# Mutating an antibody Fv against a BolA family protein

The target is a BolA family transcriptional regulator from Vitrella brassicaformis: MGPVYDAIERKLTEELSPTSLEIVDESAGHADHLGMQEEPHKFAGGETHFRIDVTSEMFEGLSRVKRHQLVYKILDEEIKNAIHAISINAQAPE

The starting antibody Fv is: VH: QVQLVQSGAEVKKPGSSVKVSCKASGGTFNKQTVSWVRQAPGQGLEWMGRINPKSGKANYAQKFQGRVTITADKSTSTAYMELSSLRSEDTAVYYCARRKENQPPYGAGFSYWGQGTLVTVSS VL: DIQMTQSPSSVSASVGDRVTITCRASQGIDKALAWYQQTPGKAPKLLIYAASSLESGVPSRFSGSGSGTDFTLTISSLQPEDFATYYCQQAYLYRFTFGPGTKVDIK

Predicted starting complex, target first:
């Protein structure tokens, strides 16, 4: 697992204490996207596309929009510096 | 009504460990986390970590990672905080604290507090 | 971690005064802020949660406001039991942090 994956895992674990967390690096299927060619230094690390499925009590009572905003805030550095695309499924525990 | 009753004061030598207990009553123990907060003499409040008694999962403040262990015993409705490798700066009152039952952590505060446990670390 | 600061560190006031205490977060925390009162020798007491929501049993002279990084606790008319230290606390991320406190002393 690469350094961006490790940072995502660490930050979400520390900040959300999830009951479940799945992080999928989907970068291999997206290496030739046009937007990445316009910012080659940002995407040189090769970890650019992620799907995240996270369940946390922190999401209870929050709208879907607010849940996504929280995840984006936690991962602000990774999104600014490395991630081109991120897909988030954020659930509260049943 | 919810009550949190902590174990008594302790005097410890540097390098040893302390384990403080927090017995909860008046609610459902496994429906809310138990947090630990300390206060050194003349100083402010410092959140140390929490345990979710239902899952057994604990989270710690970065400062205490590696030195603190927080556990819970559902059969006795008691949470524990153990701090190892004690130093003189660990002298503090240690509190357990809980949010209201079924309240999520986002935006919430601690409505219930234990009476505090003074831990003195002296050489 | 999100660092919290408070201003002023202390204030001298008389019964009946309006007292305002501010709290600043090192990053935006929406409205995820709590305020506590603590008298010497006692555990903290929750006053305000979610920046502006009054905890049950807390007198209406206490109010909170703010969002983002800047927050205010106001005591509209200080009473003798209000001489205490006041702490803010962010409840935005799972690893909570407290401000350093503001001591309200009798003048």
């Amino acid at each position: 697992m690469g350094p961006v994956y490790d940072a995502i895992e660490r930050k979400l674990t520390e900040e959300l204490s999830p009951t479940s967390l799945e992080i999928v690096d989907e970068s291999a299927g997206h290496a030739d996207h046009l937007g990445m060619q316009e910012e080659p230094h940002k995407f040189a690390g090769g970890e650019t596309h992620f799907r995240i499925d996270v369940t946390s009590e922190m999401f209870e009572g929050l709208s879907r929009v607010k849940r996504h905003q929280l995840v984006y805030k936690i991962l602000d550095e990774e999104i600014k510096n490395a991630i081109h695309a991120i897909s988030i499924n954020a659930q509260a525990p049943e | 009504q919810v009550q949190l009753v902590q174990s008594g004061a302790e005097v410890k030598k540097p390098g040893s460990s302390v384990k403080v207990s927090c017995k909860a009553s008046g609610g459902t123990f496994n429906k809310q986390t138990v947090s630990w907060v300390r206060q050194a003499p003349g100083q402010g409040l410092e959140w140390m970590g929490r345990i979710n008694p239902k899952s057994g999962k604990a989270n710690y403040a970065q400062k205490f990672q590696g030195r603190v262990t927080i556990t819970a015993d559902k059969s006795t409705s008691t949470a524990y905080m153990e701090l190892s490798s004690l130093r003189s700066e660990d002298t503090a009152v240690y509190y357990c604290a809980r949010r209201k039952e079924n309240q999520p952590p986002y935006g919430a505060g601690f409505s219930y507090w234990g009476q505090g446990t003074l831990v003195t670390v002296s050489s | 971690d999100i660092q919290m600061t408070q201003s002023p560190s202390s204030v001298s006031a008389s019964v009946g005064d309006r007292v305002t205490i501010t709290c600043r977060a090192s990053q935006g925390i929406d409205k995820a802020l709590a305020w506590y009162q603590q008298t010497p020798g006692k555990a903290p007491k929750l006053l305000i949660y979610a920046a502006s929501s009054l905890e049950s049993g807390v007198p209406s002279r206490f109010s909170g406001s703010g969002s983002g990084t800047d927050f205010t606790l106001t005591i509209s008319s200080l009473q003798p039991e209000d001489f205490a230290t006041y702490y803010c606390q962010q409840a935005y991320l799972y690893r909570f942090t407290f401000g350093p406190g503001t001591k309200v002393d009798i003048k």

The site includes the target's Glu14 to Pro18, Glu57 to Leu62, and a helical face bearing Lys66, Leu70, Lys73 and Ile74. CDR-H2, CDR-H3, CDR-L1 and CDR-L3 make most of the starting contacts. Antibody residues are marked VH or VL and numbered sequentially along each chain; unmarked residues belong to the target.

All structures and binding effects here are computed, not measured. Each round mutates the parent sequence, meaning the best design so far, and is compared with it.

## Round 1: VH S55L and VL Y94M

VH Ser55 in CDR-H2 has no stable contact. VL Tyr94 in CDR-L3 lies against Glu15, Leu16, Ser17, Glu57 and Met58, hydrogen bonding to Glu57 and the Glu15 backbone. What do two nonpolar replacements do?

Result: Predicted affinity is much higher, and both mutations enter the parent sequence. VH Leu55 reaches Glu57 and Pro93, while VL Met94 keeps the tyrosine's contacts except the Glu57 hydrogen bond. Added nonpolar burial and a more flexible fit may both contribute.

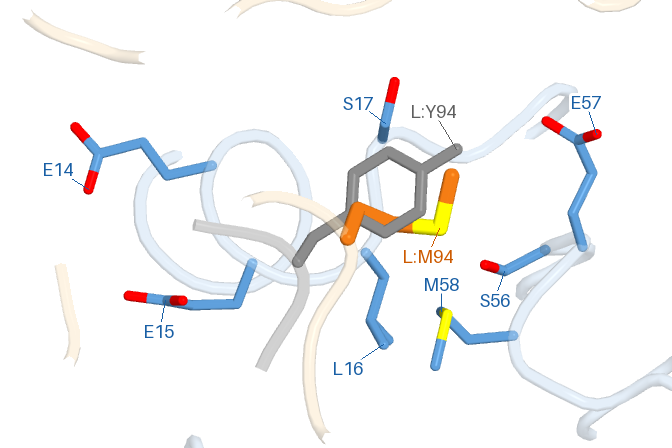
VL Y94M beside Glu15, Leu16, Ser17, Glu57 and Met58, with the old side chain gray, the new one orange and target residues blue. Only one of the repeated predictions is pictured each time, with dashes for its possible hydrogen bonds; some don't hold up in repeat predictions, and the text doesn't count them.

## Round 2: VH R99D and VL Y92R

VH Arg99 in CDR-H3 has no lasting contact, and VL Tyr92 in CDR-L3 rests on Leu70 and Lys73. How does rearranging charge play out?

Result: The pair is computed to be strongly unfavorable. VH Asp99 makes no contact, VL Arg92 keeps only Leu70, and the VL Asp30 salt bridge moves from Lys66 to Lys73. Arginine may suit this lysine-bearing helix poorly, though the charge reversal in VH could also matter.

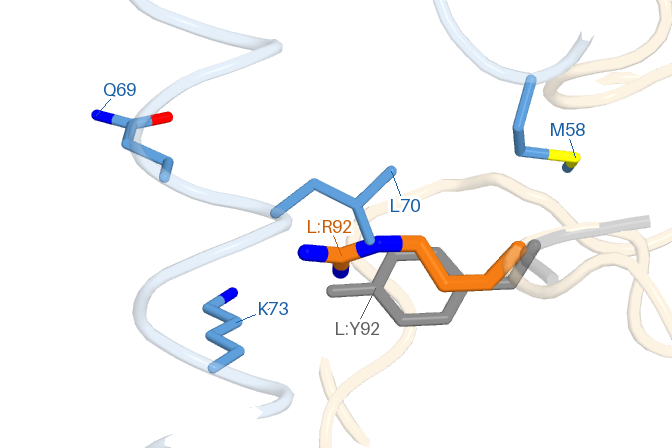
VL Y92R with Met58, Gln69, Leu70 and Lys73.

## Round 3: VH L55I and VH N59K

In CDR-H2, VH Leu55 touches Glu57 and Pro93, and VH Asn59 touches Ser17. What follows from an isomer swap and a longer, charged side chain?

Result: Predicted affinity is much lower, and no reliable complex is modelled. Isoleucine's earlier branching or lysine's length could disturb the fit.

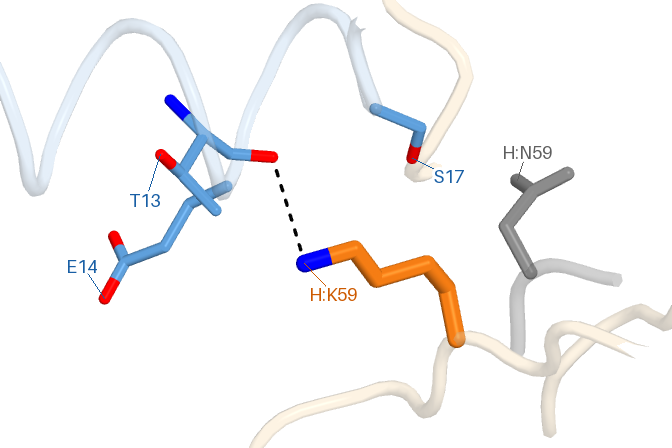
VH N59K near Thr13, Glu14 and Ser17.

## Round 4: VH L55S and VH A58V

VH Leu55, which covers Glu57 and Pro93, reverts to serine. Can valine at VH Ala58, a position without a stable contact, make up the difference?

Result: The combination is computed to be unfavorable. VH Ser55 gives up both contacts, VH Val58 only grazes Ser17, and VH Lys57 leaves Thr19. Lost leucine packing is a plausible cause, although valine may contribute.

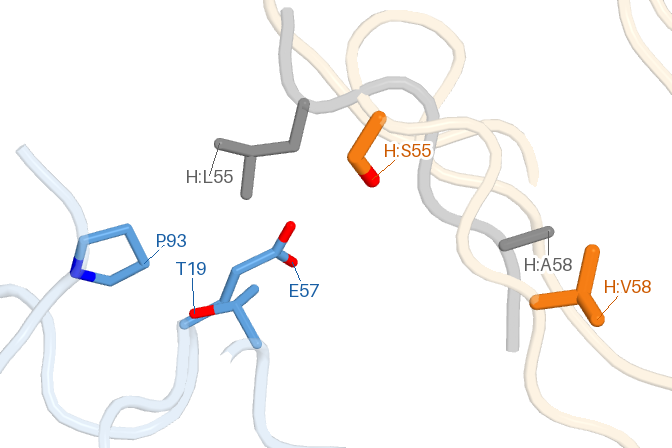
VH L55S and VH A58V with Thr19, Glu57 and Pro93.

## Round 5: VH Y106F

VH Tyr106 in CDR-H3 sits against Met58 and Leu62. Does its hydroxyl matter?

Result: Predicted affinity is essentially unchanged, so the parent sequence keeps tyrosine. VH Phe106 contacts Met58, Leu62, Lys66 and Leu70. In this background, the ring apparently does most of the work on this largely nonpolar patch.

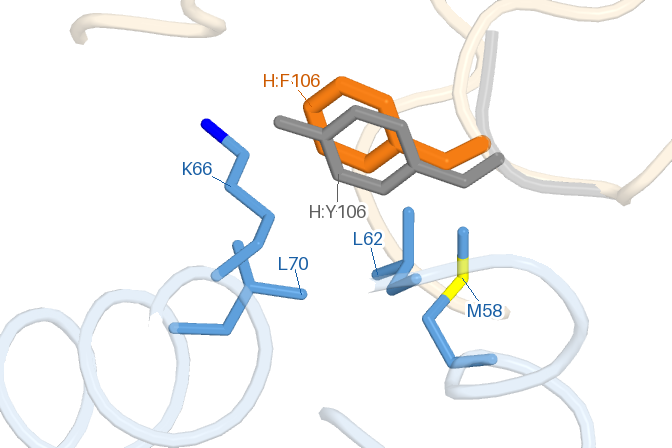
VH Y106F among Met58, Leu62, Lys66 and Leu70.

## Round 6: VH L55P

Can proline take over the contacts of VH Leu55 with Glu57 and Pro93?

Result: Predicted affinity is lower. VH Pro55 holds neither contact, VH Asn52 separates from Glu57, and VH Lys57 leaves Thr19. A new salt bridge between VH Arg99 and Glu57 does not compensate. This single mutation supports a role for leucine's reach, though proline may also reshape the loop.

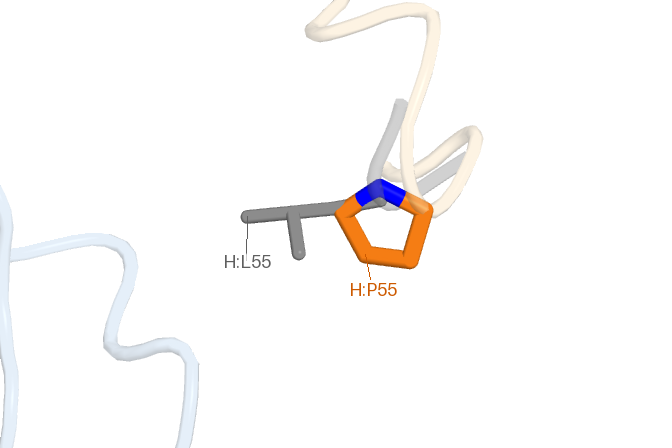
VH L55P, with the old binder laid onto the new pose and no target residue near enough to draw.

## Round 7: VH Y106S and VL Y92F

VH Tyr106 contacts Met58 and Leu62, while VL Tyr92 contacts Leu70 and Lys73. What happens when one loses its ring and the other its hydroxyl?

Result: Together they are computed to be highly unfavorable, with no dependable binding mode. Serine probably leaves the Met58 and Leu62 patch uncovered, but the two effects are not separated.

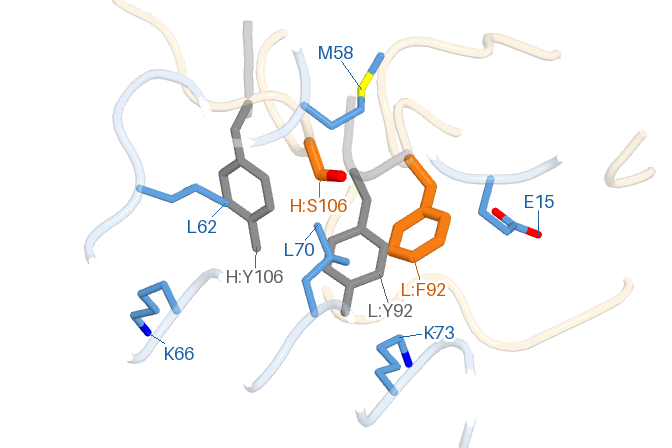
VL Y92F and VH Y106S with Met58, Leu62, Lys66, Leu70 and Lys73.

## Round 8: VH A58P and VH P104I

VH Ala58 has no regular partner, and VH Pro104 in CDR-H3 meets Glu60 and Gly61. How do the loops respond to gaining and losing a proline?

Result: Predicted affinity comes out lower. VH Pro58 adds no contact and VH Ile104 touches the same two residues, but VH Lys57 loses Thr19 and VL Met94 loses Glu57. Altered backbone preferences in either loop might be responsible.

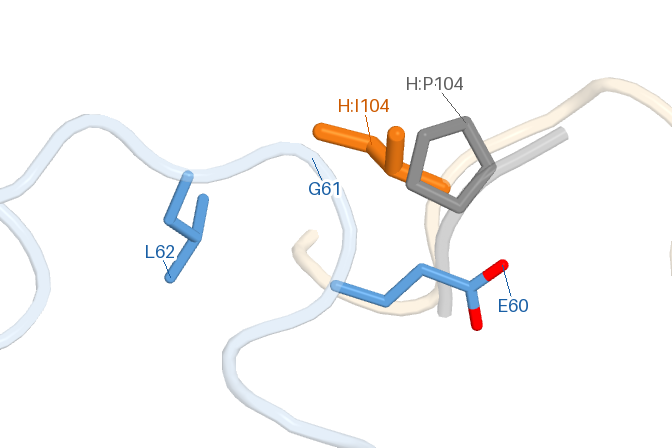
VH P104I beside Glu60, Gly61 and Leu62.

## Round 9: VH P105L

VH Pro105 in CDR-H3 leans on Met58. What does a longer, more flexible residue do here?

Result: This mutation is computed to be favorable and joins the parent sequence. VH Leu105 spans Glu57 and Met58. In CDR-H2, hydrogen bonds form from VH Lys54 to the Glu94 backbone, VH Lys57 to the Ser17 backbone, and VH Asn59 to Ser17. Leucine likely fills the space better and helps the neighboring loop settle.

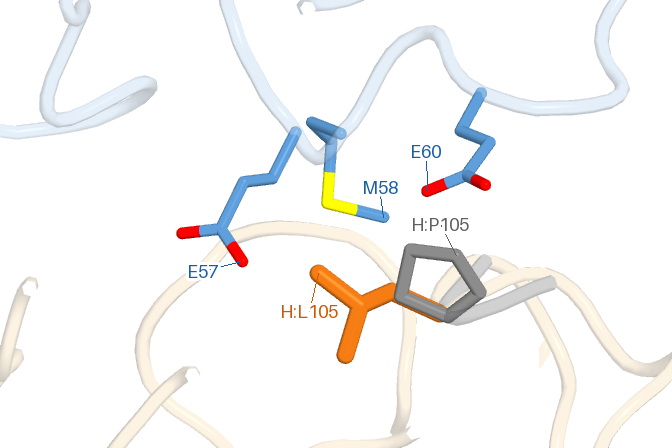
VH P105L with Glu57, Met58 and Glu60.

## Round 10: VL A91L and VL L93G

In CDR-L3, VL Ala91 just brushes Met58, and VL Leu93 lies on Glu15. Can bulk move from one position to the other?

Result: Predicted affinity is far lower, and the antibody cannot be placed with confidence. Leucine may crowd VL position 91, while glycine removes packing and may loosen the loop.

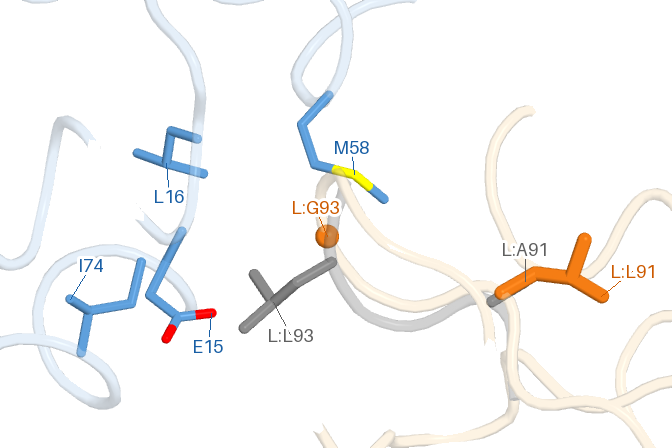
VL L93G and VL A91L laid onto the earlier pose, with Glu15, Leu16, Met58 and Ile74.

## Round 11: VH Y106F and VL M94Y

VH Tyr106 now contacts Met58, Leu62, Lys66 and Leu70 and hydrogen bonds to Lys66. VL Met94 nestles among Leu16, Ser17, Glu57 and Met58. How does phenylalanine combine with a return to the starting tyrosine?

Result: The pair is computed to be very unfavorable, yielding no trustworthy complex. Since VH Y106F is neutral in round 5, suspicion falls on the rigid ring of VL Tyr94. However, the Lys66 hydrogen bond could matter in this newer parent sequence.

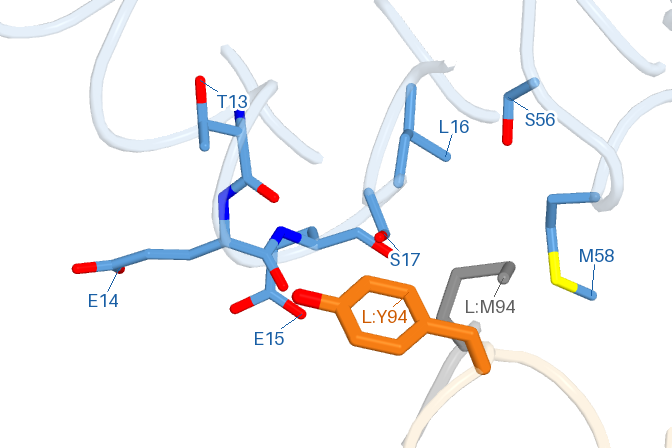
VL M94Y laid onto the earlier pose, near Glu15, Leu16, Ser17 and Met58.

## Round 12: VH L55I and VL Y92R

VH Leu55 touches Glu57 and Pro93, and VL Tyr92 touches Leu70. How do isoleucine and arginine fare as partners?

Result: Predicted affinity is much lower, and the binding mode is uncertain. Each mutation also appears in an earlier unfavorable pair, but neither is tested alone. Branching near the backbone and positive charge near Lys73 both remain possible causes.

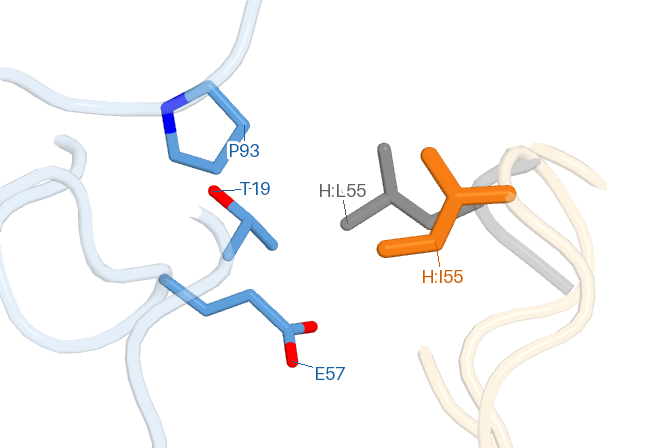
VH L55I laid onto the earlier pose, with Thr19, Glu57 and Pro93.

## Round 13: VH P104H

VH Pro104 now only skims Glu60 and Gly61. What can histidine do from this position?

Result: The mutation is computed to be strongly unfavorable. The antibody shifts, VH His104 finds no lasting partner, and hydrogen bonds from VH Lys54 to Glu94 and VH Lys57 to Ser17 disappear. Together with round 8, this suggests that proline matters for shaping CDR-H3.

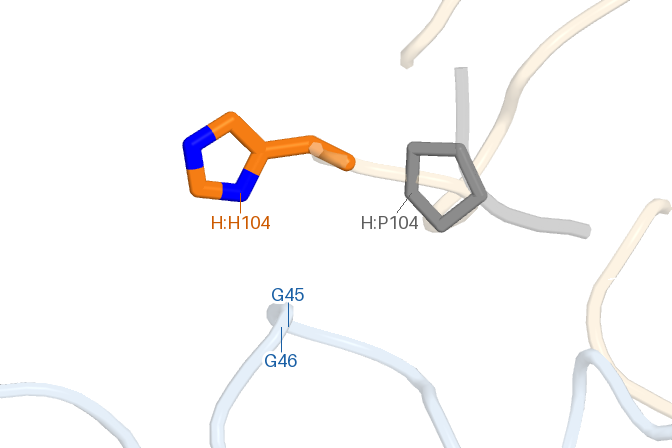
VH P104H, with the old binder laid onto the new pose, near Gly45 and Gly46.

## Round 14: VH N59F

VH Asn59 hydrogen bonds to Ser17. Is an aromatic ring a useful exchange?

Result: Predicted affinity is far lower. VH Phe59 meets Glu14 instead, VH Asn52 and VH Leu55 lose their packing on Glu57, and VH Lys54 loses its bond to Glu94. Phenylalanine cannot supply the side-chain hydrogen bond, and its bulk probably displaces CDR-H2.

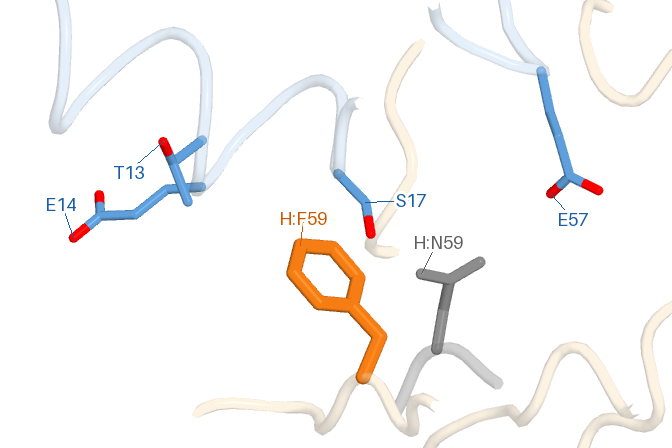
VH N59F with Thr13, Glu14, Ser17 and Glu57.

## Round 15: VL A91S and VL Y92F

VL Ala91 lightly touches Met58, and VL Tyr92 rests on Leu70. What comes of adding a hydroxyl to one and removing it from the other?

Result: Predicted affinity is higher, and the parent sequence takes both mutations. VL Ser91 still only grazes Met58, while VL Phe92 contacts Leu70 and Lys73. VL Asp30 gains a salt bridge to Lys73, and VH Pro104 settles against Gly61 and Leu62. Phenylalanine may seat better on the helix, although serine could share the credit. This also points to VH Y106S as the likelier problem in round 7.

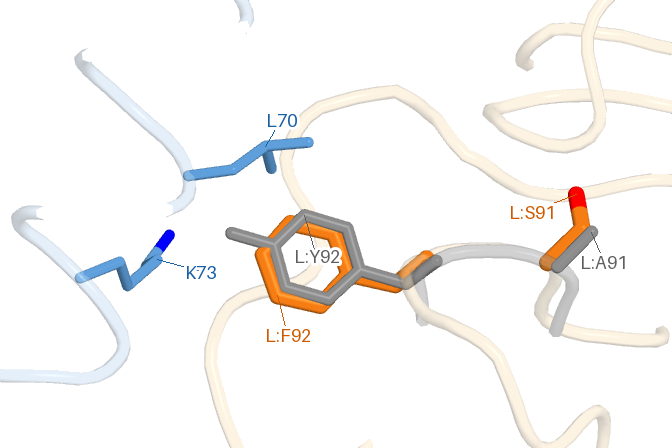
VL Y92F and VL A91S with Leu70 and Lys73.

## Round 16: VH L55F and VH Y106K

VH Leu55 covers Glu57 and Pro93. VH Tyr106 spans Met58, Leu62, Lys66 and Leu70, hydrogen bonding to Lys66. What if the first gains a ring and the second trades its ring for a charge?

Result: The combination is computed to be highly unfavorable, and no credible complex emerges. Lysine would bring positive charge to a nonpolar patch beside Lys66, and phenylalanine may be too broad for VH position 55.

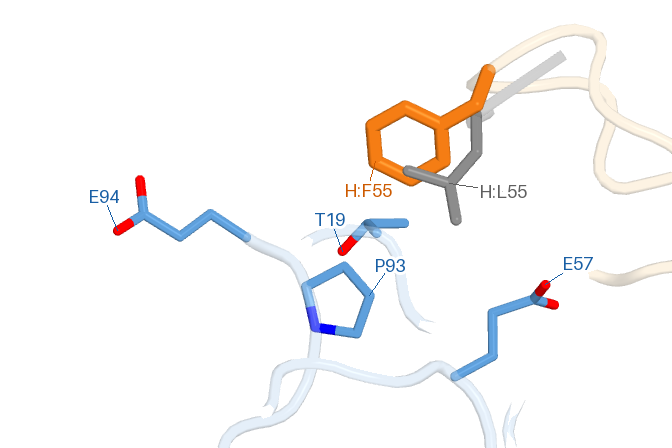
VH L55F laid onto the earlier pose, with Thr19, Glu57, Pro93 and Glu94.

## Round 17: VH K57D and VH Y106W

VH Lys57 hydrogen bonds to Ser17 and lies against Thr19, while VH Tyr106 occupies the patch from Met58 to Leu70. How are a charge reversal and a larger ring received?

Result: Predicted affinity is much lower, with no reliable placement. Aspartate is short and may be repelled by nearby target glutamates, and tryptophan could overfill the patch. Either could explain the loss.

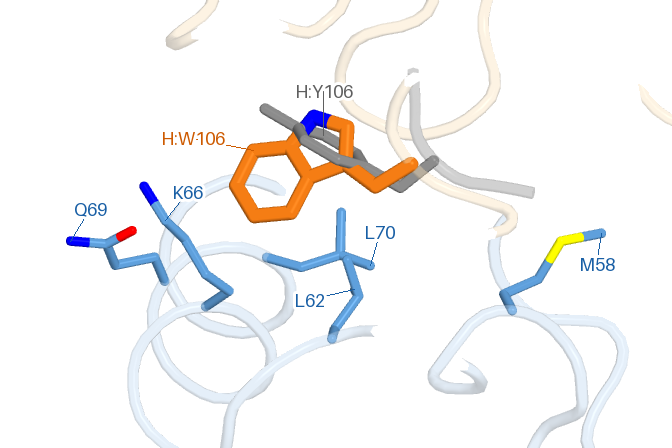
VH Y106W among Met58, Leu62, Lys66, Gln69 and Leu70.

## Round 18: VH T33S and VH K57T

VH Thr33 in CDR-H1 grazes Glu57, and VH Lys57 engages Ser17 and Thr19. What do smaller polar residues offer?

Result: The pair is computed to be unfavorable. VH Ser33 has no stable contact, VH Thr57 only brushes Glu57, and VH Asn59 loses its bond to Ser17, although VH Arg50 gains a salt bridge to Glu57. Threonine probably lacks lysine's reach, but the serine's share is unknown.

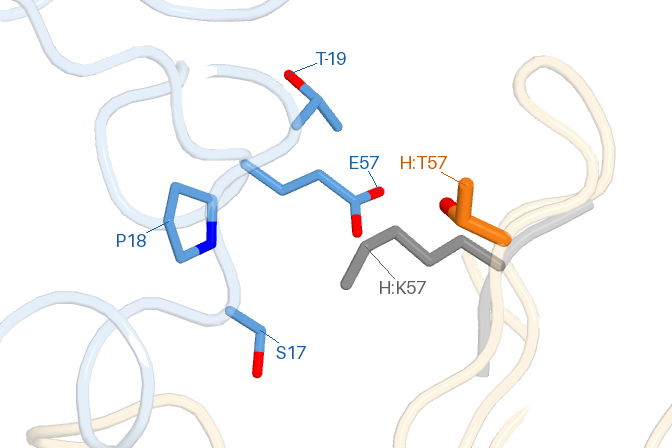
VH K57T with Ser17, Pro18, Thr19 and Glu57.

## The final design and the target's preferences

The best design comes from round 15 and carries VH S55L, VH P105L, VL A91S, VL Y92F and VL Y94M. Its complex is confidently modelled, and its predicted affinity is much higher than that of the starting Fv.

Its sequence is: VH: QVQLVQSGAEVKKPGSSVKVSCKASGGTFNKQTVSWVRQAPGQGLEWMGRINPKLGKANYAQKFQGRVTITADKSTSTAYMELSSLRSEDTAVYYCARRKENQPLYGAGFSYWGQGTLVTVSS VL: DIQMTQSPSSVSASVGDRVTITCRASQGIDKALAWYQQTPGKAPKLLIYAASSLESGVPSRFSGSGSGTDFTLTISSLQPEDFATYYCQQSFLMRFTFGPGTKVDIK

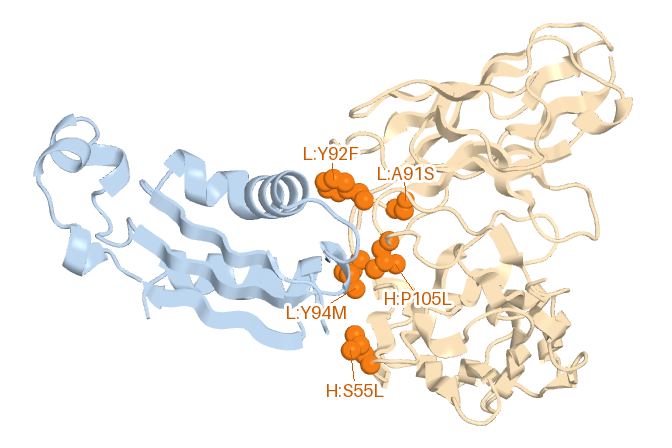
The whole final complex, with the target pale blue, the binder pale orange and side chains that differ from the start as orange spheres.

The predictions favor flexible nonpolar side chains around Glu57 and Met58: VH Leu55, VH Leu105 and VL Met94, with VL Leu93 alongside. They favor a single aromatic ring at VH position 106, over Met58, Leu62 and Leu70, and another at VL position 92, against Leu70 and Lys73. The best version pairs VL Phe92 with the small VL Ser91.

At the edges, the models favor polar partners. VH Lys57 and VH Asn59 hydrogen bond to Ser17, VH Asn52 to Glu57, and VH Lys54 to the Glu94 backbone. VL Asp30 pairs with Lys66 and Lys73, and VL Arg95 with Glu15.

The clearest predicted penalties come from replacing VH Pro104 with histidine, VH Asn59 with phenylalanine, or VH Leu55 with proline. Paired mutations argue less directly against positive charge facing the lysine-bearing helix, a shorter side chain at VH position 57, and the loss of the ring at VH position 106.